Reading a nanobody interface on a predicted thioesterase, one design at a time

Our target is a predicted thioesterase from Clostridium kluyveri, and our binder is a nanobody, a single antibody domain that reaches its target mainly through three loops, CDR1, CDR2 and CDR3. Every structure and every binding effect I describe is a computed estimate, and only an experiment could confirm it.

Here is the target sequence: MDYKKLIEKRNKPGDFATDIGVKILEIREGYACGELLIKKVHINPINAVHGGVIFTFADMVGASSTAFCENRVATLNGTINFLNAAIGVEKLIAEASVIKHGKNTMVVNVNITDEKETFVASTTFTYYILKKMKITFEDEN

And here is the nanobody we start from: QVQLQESGGGLVQAGGSLRLSCAVSGITFSSAYLYWYRQAPGKQRELVAIINEKGVTGYADSAKGRFTISRDNTKNTVYLQMDNLKPEDTAVYYCNAQTRSGAYWGQGTQVTVSS

This is the structural model for those sequences.
Amino acid sequence: MDYKKLIEKRNKPGDFATDIGVKILEIREGYACGELLIKKVHINPINAVHGGVIFTFADMVGASSTAFCENRVATLNGTINFLNAAIGVEKLIAEASVIKHGKNTMVVNVNITDEKETFVASTTFTYYILKKMKITFEDEN
Amino acid sequence: QVQLQESGGGLVQAGGSLRLSCAVSGITFSSAYLYWYRQAPGKQRELVAIINEKGVTGYADSAKGRFTISRDNTKNTVYLQMDNLKPEDTAVYYCNAQTRSGAYWGQGTQVTVSS
């Protein structure tokens, strides 16, 4: 798998994750890392990053950590623990690690920190492996 | 073979302190993320604290200011210092280690806080 090329494809505009600002920084076997630069659209009325934004960010980076299976995945479930409110933060960083690779599913842990390395959230996602949908690099314009 | 063994639980009066230990073998401890979870009867298991490989910590709101997670990479042991204990802290406490090869759980240790 050419992970550099995959990162470029996944960071293209026009997807929900890239439209909200998720940028994948690294993909390797069973691991991915991403960042989200915080903008006004991400902030809830109490000036904290929306919990749904954090969940979406974790889910997108979590899915990228599964790329070594060479199939697309679908999210079956996710659990999020909010550890510290992300108030006044410049960016969030997500680190995803595959902690179980089953026959049809993967379990992934995604930890979210801010630019000061403060833990914002810890998450666990279960992904279903879509065995009929291989990851491709073809231009779809 | 991966083994996680918690110890240090027991009965304590409210306001008291306990120190939980979790000895870990069969993994590269220094690179693992370490977690404490707890589960009270009839409730879902909940995250209490996390410590990463660099020693950076995070706490659930229920633990902040009262609990301290730490690690000793020379003893392959993660700790949870619990101070100012309350009856609502009564639960089975589990350590969890996450590595590239998977997630591993201890058997749990009972903490009971009496009023």
């Amino acid at each position: 798998m050419d992970y550099k090329k995959l990162i470029e494809k996944r960071n293209k505009p026009g997807d929900f994750a890239t439209d909200i600002g998720v940028k994948i920084l690294e993909i390797r076997e069973g691991y991915a890392c991403g960042e989200l630069l915080i903008k006004k659209v991400h902030i809830n009325p109490i000036n904290a990053v929306h919990g749904g934004v954090i969940f979406t960010f974790a889910d997108m980076v979590g899915a990228s950590s599964t790329a070594f299976c060479e199939n697309r995945v679908a999210t079956l479930n996710g659990t999020i623990n909010f550890l510290n409110a992300a108030i006044g933060v410049e960016k969030l960083i997500a680190e995803a690690s595959v902690i179980k690779h089953g026959k049809n599913t993967m379990v992934v842990n995604v930890n979210i920190t801010d630019e000061k390395e403060t833990f914002v959230a810890s998450t666990t996602f279960t992904y279903y492996i879509l065995k009929k949908m291989k990851i491709t690099f073809e231009d779809e314009n | 073979q991966v083994q996680l063994q918690e110890s240090g639980g027991g009965l304590v009066q409210a306001g008291g302190s306990l120190r939980l230990s979790c000895a870990v073998s069969g993994i590269t401890f220094s690179s693992a993320y370490l977690y404490w979870y707890r589960q009270a009867p009839g409730k879902q298991r909940e995250l209490v604290a996390i410590i990463n490989e660099k020693g950076v910590t995070g706490y659930a709101d229920s633990a902040k200011g009262r609990f301290t997670i730490s690690r000793d990479n020379t003893k392959n042991t993660v700790y949870l210092q619990m101070d100012n204990l309350k009856p609502e802290d009564t639960a089975v406490y589990y350590c969890n280690a996450q590595t590239r090869s998977g997630a591993y759980w201890g058997q749990g240790t009972q903490v009971t806080v009496s009023s």

Residues are numbered straight along each chain as shown, not by an antibody scheme.

Let's look at how the starting design is predicted to sit. In CDR1, the binder's Tyr33 hydrogen-bonds to the target's Glu95 and rests against Asn111, while Tyr35 hydrogen-bonds to Asn109 and Asn111. In CDR2, Ile50, Asn52 and Val56 gather around the target's Phe119, and Lys54 forms a salt bridge with Glu117. Two framework residues help: Leu47 lies against Asn81 and Leu83, and Lys64 hydrogen-bonds to Asn84 and to the backbone of Leu83. In CDR3, Gln98 touches Ile99 and Asn109, and Ala103 touches Ile99. One feature looks awkward: the binder's Arg100 lies close to the target's Arg28, and like charges repel.

From here, each design changes the best one so far, which I'll call the reference.

The first design carries Gly58 to Ala, in CDR2. The annotation for the binder: this substitution is predicted to make it bind the target worse than the starting design, which stays the reference. Gly58 only grazes the target's Phe119. Ala58 makes fuller contact with Phe119 and Leu83, and Tyr33 also comes to rest on Phe119. So contact is gained while predicted binding falls, and the contacts don't tell us why.

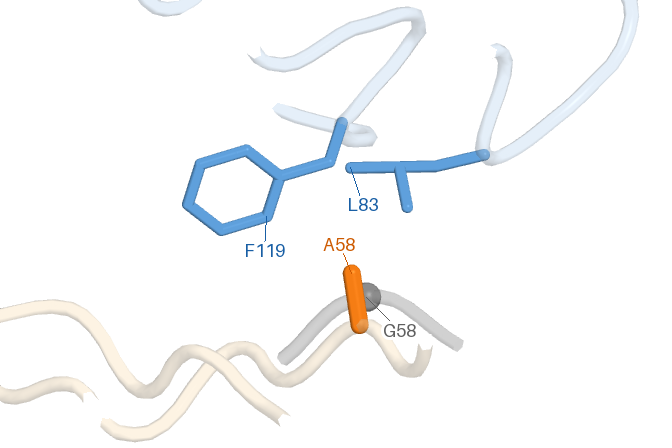
Gly58 to Ala in close-up, with the old side chain in gray, the new one in orange and the target's Leu83 and Phe119 in blue. Here and below, any dashes link polar atoms that lie close in one sampled model; a bond that most other predictions lack is treated as absent in the text.

The next design has Gln98 to His, in CDR3. Predicted affinity for the target: improved, so His98 is carried forward into a new reference. Both side chains touch the same target residues, Ile99 and Asn109. Histidine brings a compact aromatic ring in place of a flexible chain, and that may suit a spot that is part greasy, part polar.

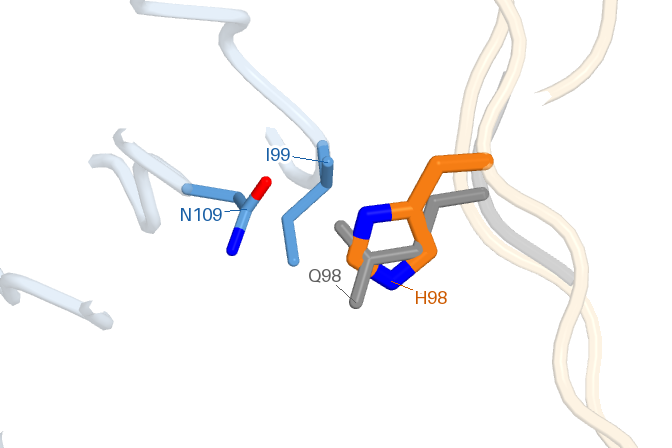
Gln98 to His in close-up, with the target's Ile99 and Asn109.

Now three substitutions together: Tyr33 to Ile in CDR1, Thr57 to Ser in CDR2 and Ser101 to Leu in CDR3. Our model estimates that this set diminishes binding, and the reference stands. Tyr33 loses its hydrogen bond to the target's Glu95, and Ile33 merely brushes Asn111. Isoleucine's side chain cannot hydrogen-bond, which probably hurts. Position 57 grazes Phe119 before and after, and position 101 has no steady contact either way, but the three changes aren't separated here.

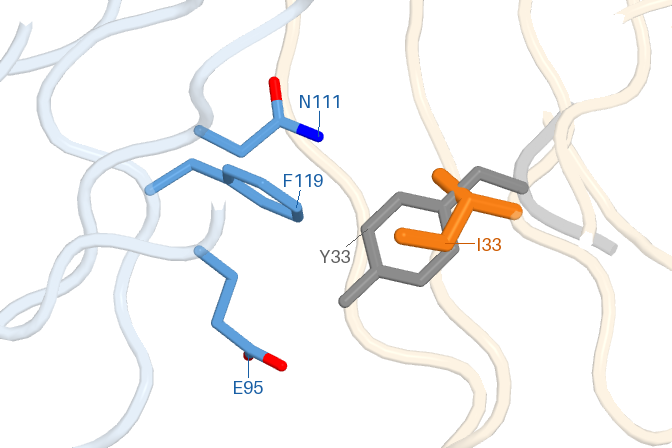
Tyr33 to Ile in close-up, with the target's Glu95, Asn111 and Phe119.

Next, Ala103 to Ser, in CDR3. By annotation, this substitution makes the binder bind the target worse, again as a prediction, and Ala103 stays. Both residues sit against the target's Ile99, so the listed contact doesn't change. Perhaps the added hydroxyl is less at home beside a greasy side chain, but hold that idea loosely, because serine returns here in other company.

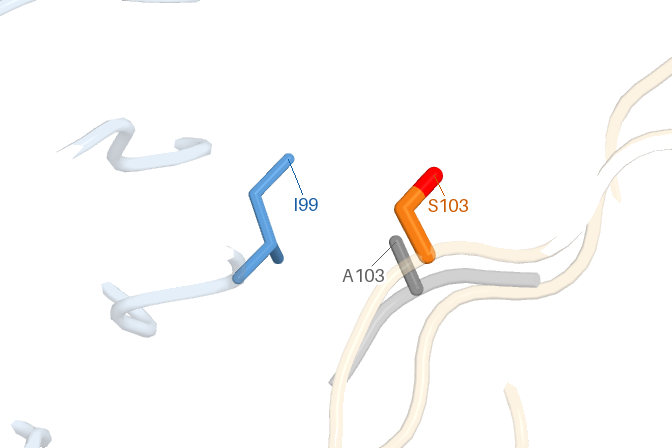
Ala103 to Ser in close-up, with the target's Ile99.

The following design combines Tyr33 to Ser in CDR1 with Asn52 to Phe and Thr57 to Met in CDR2. Predicted affinity for the target: much worsened, and nothing is carried forward. In the reference, Tyr33 bonds to Glu95, Asn52 lies on Phe119 and Thr57 grazes it. With all three changed, the model can't place the binder reliably, so there are no new contacts to read. Serine is much shorter than tyrosine and may not reach Glu95, though the blame can't be divided among the three.

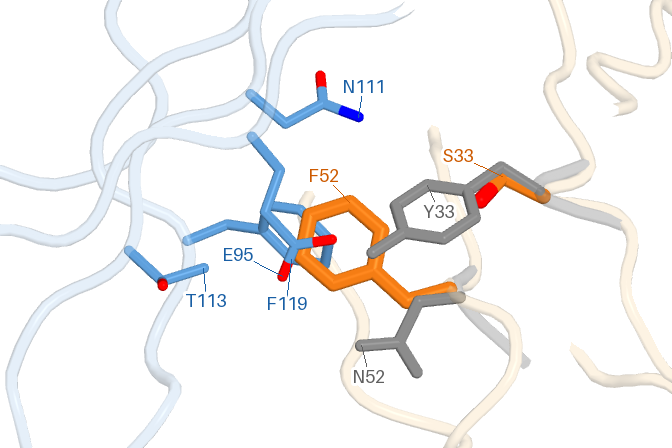
Asn52 to Phe and Tyr33 to Ser, laid onto the earlier design's pose, with the target's Glu95, Asn111, Thr113 and Phe119.

Another triple: Ala32 to Val in CDR1, with Ser101 to Leu and Gly102 to Tyr in CDR3. Our model estimates that this combination boosts binding, and all three substitutions enter the reference. None of the old residues has a steady target contact. Now Leu101 nestles against the target's Phe68 and Val98, and its backbone hydrogen-bonds to the backbone of Val98. Tyr102 lightly touches Val98 and Ile99, Val32 still touches nothing steadily, and Tyr33 gains contact with Phe119. Greasy leucine against greasy neighbors is a likely contributor, but the three arrive together.

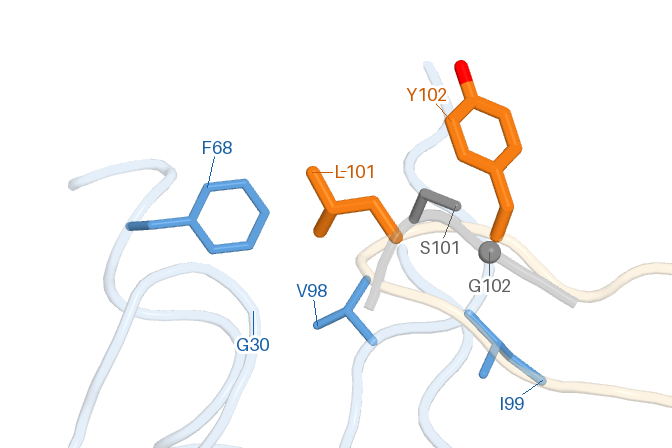
Ser101 to Leu and Gly102 to Tyr in close-up, with the target's Gly30, Phe68, Val98 and Ile99.

The next design takes Val56 to Lys in CDR2, plus Tyr102 to His and Ala103 to Ser in CDR3. The annotation here is that the trio makes the binder bind the target better, as predicted, and all three are kept. Val56 rests on Phe119, whereas Lys56 lies along Glu117, where opposite charges should attract. His102 gains a backbone-to-backbone hydrogen bond with Ile99, and Ser103 keeps the contacts Ala103 has there. Elsewhere, Arg100 now forms a salt bridge with the target's Glu29. Serine at 103 is predicted to hurt when it comes alone in an earlier reference, so its effect may depend on its surroundings.

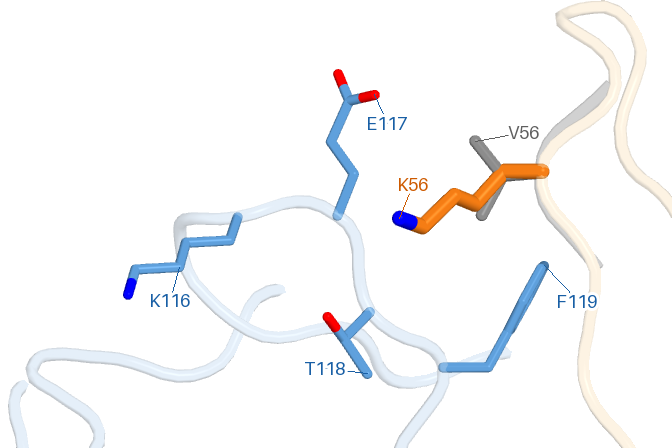
Val56 to Lys in close-up, with the target's Lys116, Glu117, Thr118 and Phe119.

Now Tyr35 to Arg in CDR1, with Lys54 to Pro and Tyr59 to Asp in CDR2. Affinity for the target, as predicted: much worsened, and the reference holds. At stake are Tyr35's hydrogen bonds to Asn109 and Asn111, Lys54's salt bridge with Glu117, and Tyr59's faint touch on Leu83. The changed binder has no reliably modeled position. Proline carries no charge to pair with Glu117, which is one plausible cost among three unseparated changes.

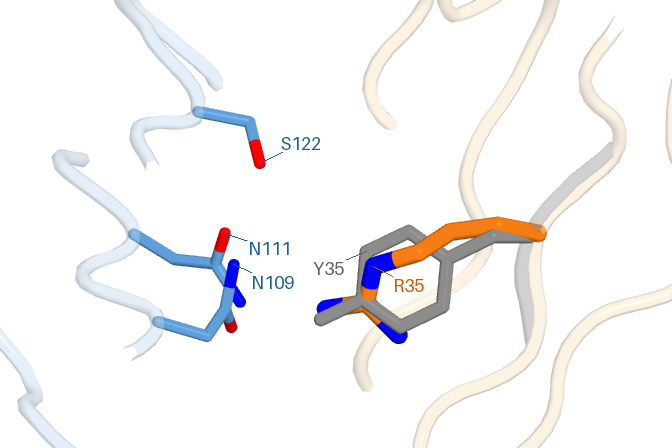
Tyr35 to Arg, laid onto the earlier design's pose, with the target's Asn109, Asn111 and Ser122.

The next set is Lys56 to Tyr and Gly58 to Ala in CDR2, with Ser103 to Gly in CDR3. Our model estimates that it greatly diminishes binding, and none of it is kept. The reference has Lys56 along Glu117, Gly58 grazing Phe119, and Ser103 against Ile99 with a backbone hydrogen bond. Once more the modeled placement is lost. Tyrosine gives up the positive charge beside Glu117, a likely loss, and Gly58 to Ala is already predicted to be unhelpful alone in the starting design.

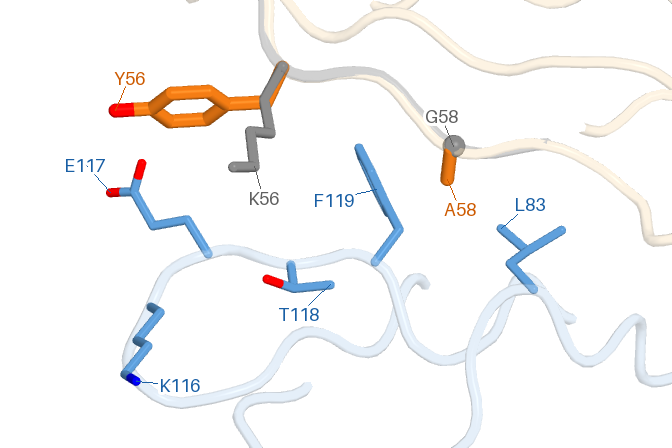
Lys56 to Tyr and Gly58 to Ala, laid onto the earlier design's pose, with the target's Leu83, Lys116, Glu117, Thr118 and Phe119.

Next come Tyr33 to Arg in CDR1, Tyr59 to Gly in CDR2 and Leu101 to Arg in CDR3. The annotation: together they are predicted to make the binder bind the target much worse, and the reference is unchanged. Tyr33 contacts Glu95, Asn111 and Phe119, Tyr59 just reaches Leu83, and Leu101 sits on Phe68 and Val98. The model finds no dependable placement for the new version. A charged arginine is probably a poor replacement for leucine against those greasy residues, though this set can't prove it.

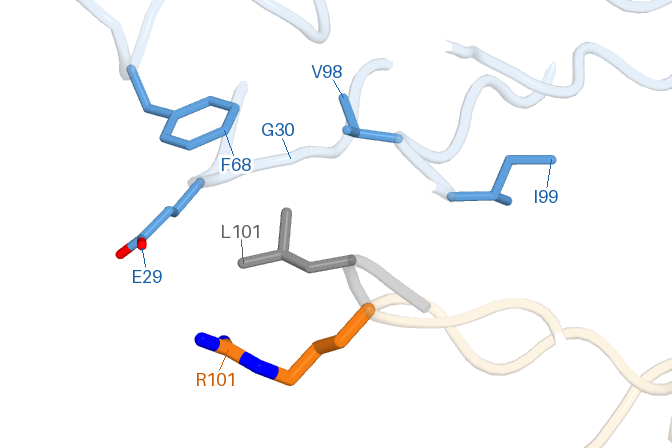
Leu101 to Arg, laid onto the earlier design's pose, with the target's Glu29, Gly30, Phe68, Val98 and Ile99.

Here is a cleaner test at that position: Leu101 to Ser, alone. Predicted affinity for the target: worsened, so leucine stays. Ser101 keeps the backbone hydrogen bond with Val98 but loses the side-chain contact with Phe68 and Val98. With only one change, the comparison is direct, and the likely reason is that small, polar serine cannot replace leucine's greasy surface.

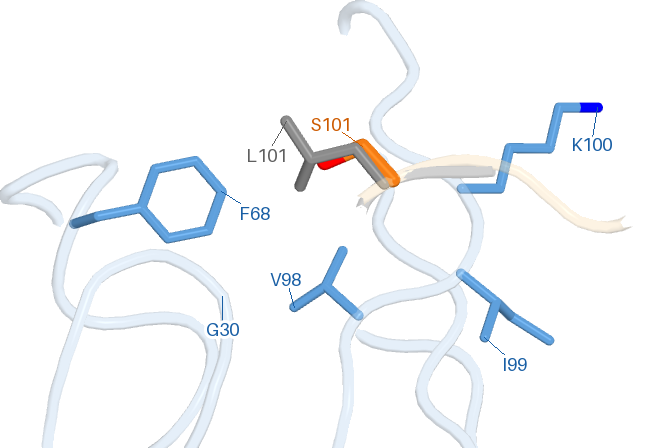
Leu101 to Ser in close-up, with the target's Gly30, Phe68, Val98, Ile99 and Lys100.

Now Thr57 to Ile in CDR2, with His98 to Arg and His102 to Trp in CDR3. Our model estimates that this design binds much more weakly, and the reference remains. Thr57 grazes Phe119, His98 lies against Ile99 and Asn109, and His102 has its backbone bond with Ile99. After the changes, the predicted placement is no longer trustworthy. Both new CDR3 side chains are larger than histidine, so crowding is possible, but no single change can be singled out.

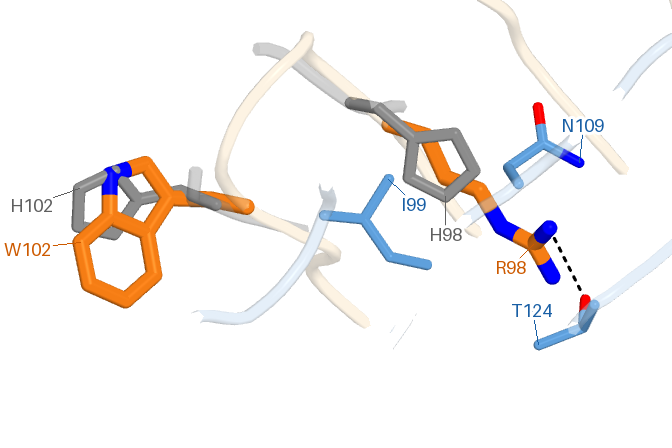
His98 to Arg and His102 to Trp in close-up, with the target's Ile99, Asn109 and Thr124.

The next design joins Asn52 to Asp in CDR2 with Leu101 to Arg and His102 to Gly in CDR3. By annotation, it makes the binder bind the target much worse, as predicted, and nothing carries over. This time we can read the contacts. Asp52 only skims Phe119, Arg101 has no steady contact, and Gly102 brushes Ile99 without the backbone bond. Losing leucine's greasy contact probably matters, as the serine test suggests, but the other two changes may add to the damage.

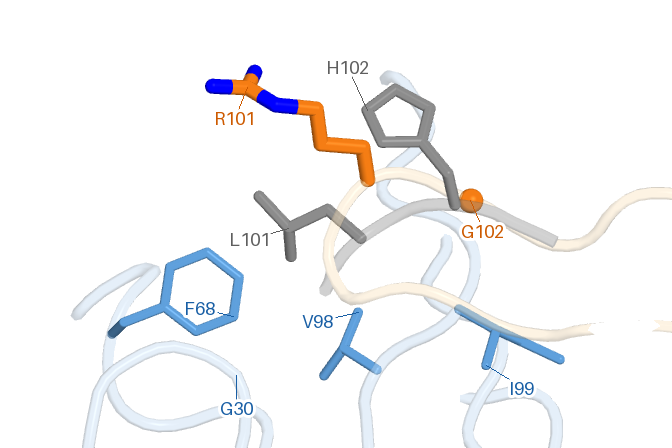
Leu101 to Arg and His102 to Gly in close-up, with the target's Gly30, Phe68, Val98 and Ile99.

Now three neighbors in CDR3: Thr99 to Phe, His102 to Ser and Ser103 to Gly. Affinity for the target is predicted to be maintained, and the reference stays as it is. Phe99 loses Thr99's light touch on Val98, Ser102 loses the backbone bond with Ile99, and Gly103 keeps its own backbone bond but not its side-chain contact. Arg100 also loses its salt bridge with Glu29. Meanwhile Leu101 shifts: it lets go of Val98, leans on Gly30 and makes a backbone bond to Lys100 instead. The gains may offset the losses.

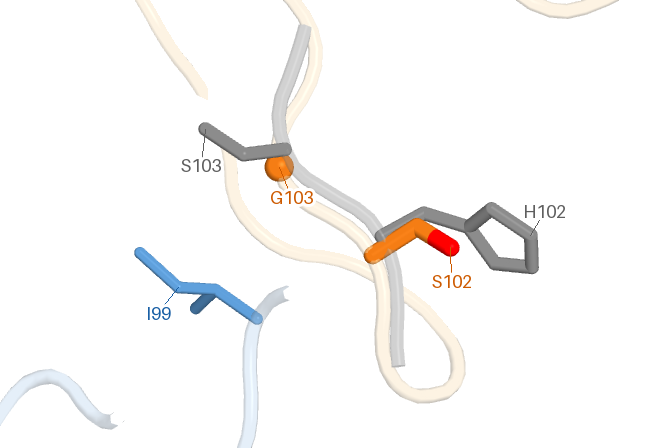
His102 to Ser and Ser103 to Gly in close-up, with the target's Ile99.

Another CDR3 triple: Thr99 to Ser, Leu101 to Ser and His102 to Gly. Our model estimates that it strongly diminishes binding, and the reference stands. Ser99 and Ser101 have no steady contact, and Gly102 barely meets Ile99. Arg100's salt bridge with Glu29 and Ser103's backbone bond with Ile99 disappear too. Leu101 to Ser is predicted to cost binding alone, and this larger drop goes with a wider loss of CDR3 contacts.

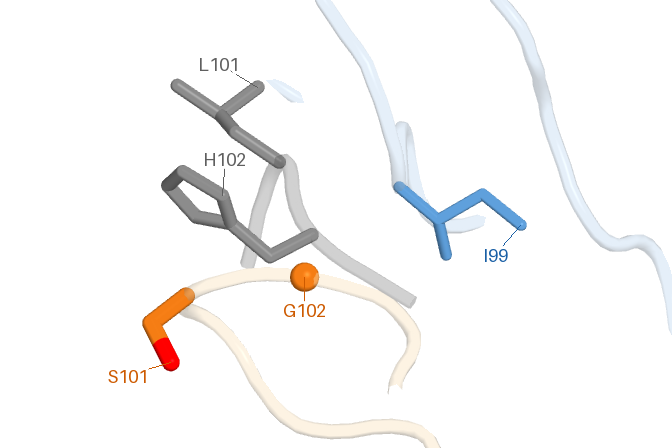
Leu101 to Ser and His102 to Gly, with the old binder laid onto the new pose, and the target's Ile99.

Back to CDR1 for a single change, Tyr35 to Ser. The annotation: this substitution is predicted to make the binder bind the target much worse, so tyrosine stays. Tyr35 hydrogen-bonds to Asn109 and Asn111, and with serine the model loses confidence in the whole arrangement. Serine is polar too, so polarity alone seems not to be enough, and tyrosine's larger size is the likely difference.

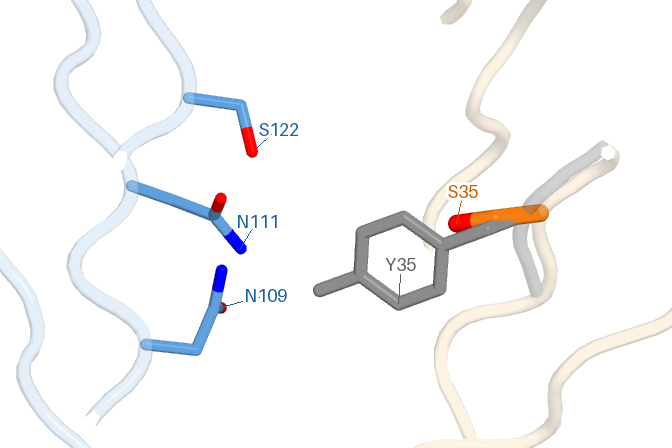
Tyr35 to Ser in close-up, with the target's Asn109, Asn111 and Ser122.

Then Tyr59 to Met, in CDR2. Predicted affinity for the target: maintained, and Tyr59 is retained in the reference. Both side chains just graze the target's Leu83. With so little contact at stake, it makes sense that the swap changes little.

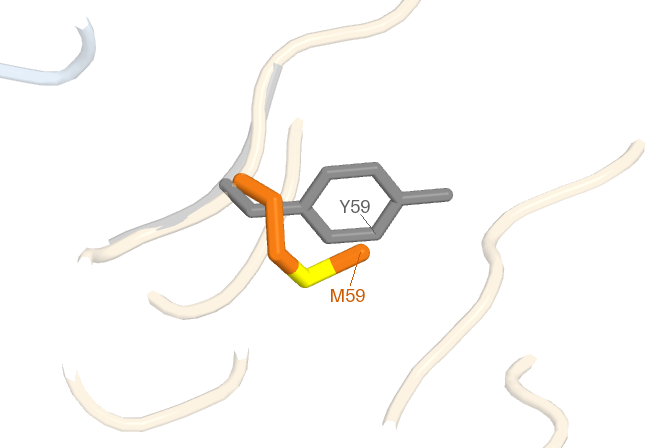
Tyr59 to Met in close-up, where no target residue is close enough to be drawn.

That is the last design, so the reference is now our overall best. It carries Ala32 to Val, Val56 to Lys, Gln98 to His, Ser101 to Leu, Gly102 to His and Ala103 to Ser, and it is predicted to bind far better than the starting design, through a confidently modeled interface.

Its sequence is: QVQLQESGGGLVQAGGSLRLSCAVSGITFSSVYLYWYRQAPGKQRELVAIINEKGKTGYADSAKGRFTISRDNTKNTVYLQMDNLKPEDTAVYYCNAHTRLHSYWGQGTQVTVSS

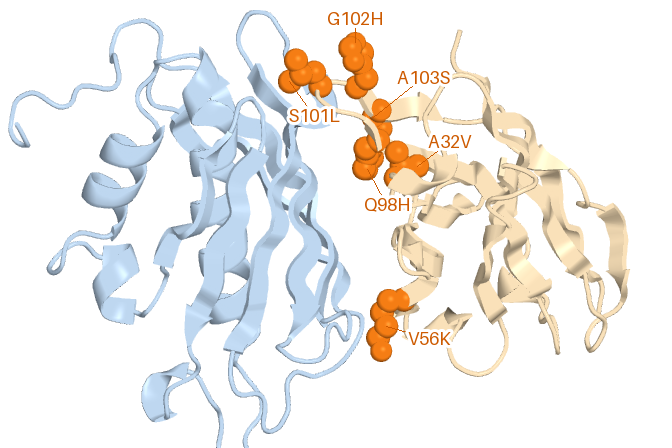
The whole final complex, with the target in pale blue, the binder in pale orange and the side chains that differ from the start as orange spheres.

So what do the predictions favor against this target? In CDR1, keep Tyr35, since serine there is very costly even alone. Tyr33 also looks valuable beside Glu95, Asn111 and Phe119: isoleucine, serine and arginine all appear in weaker designs, though always with other changes.

In CDR2, the acidic Glu117 favors positive side chains, with Lys54 in a salt bridge and Lys56 alongside. The designs that lose either lysine fare much worse, but never through that change alone. Asn52 rests on Phe119, and both of its replacements sit in failing combinations. Leave Gly58 alone, and treat position 59 as tolerant of methionine, but not necessarily of aspartate or glycine.

In CDR3, the predictions favor histidine at 98, and a greasy side chain at 101 to meet Phe68 and Val98. Serine at 101 costs binding alone, and arginine appears only in much weaker designs. Positions 102 and 103 are harder to read, because their effects shift with their neighbors, but backbone bonding to Ile99 recurs in the best design. Finally, Arg100 seems better placed pairing with Glu29 than crowding Arg28. Avoid trading away several of these contacts at once.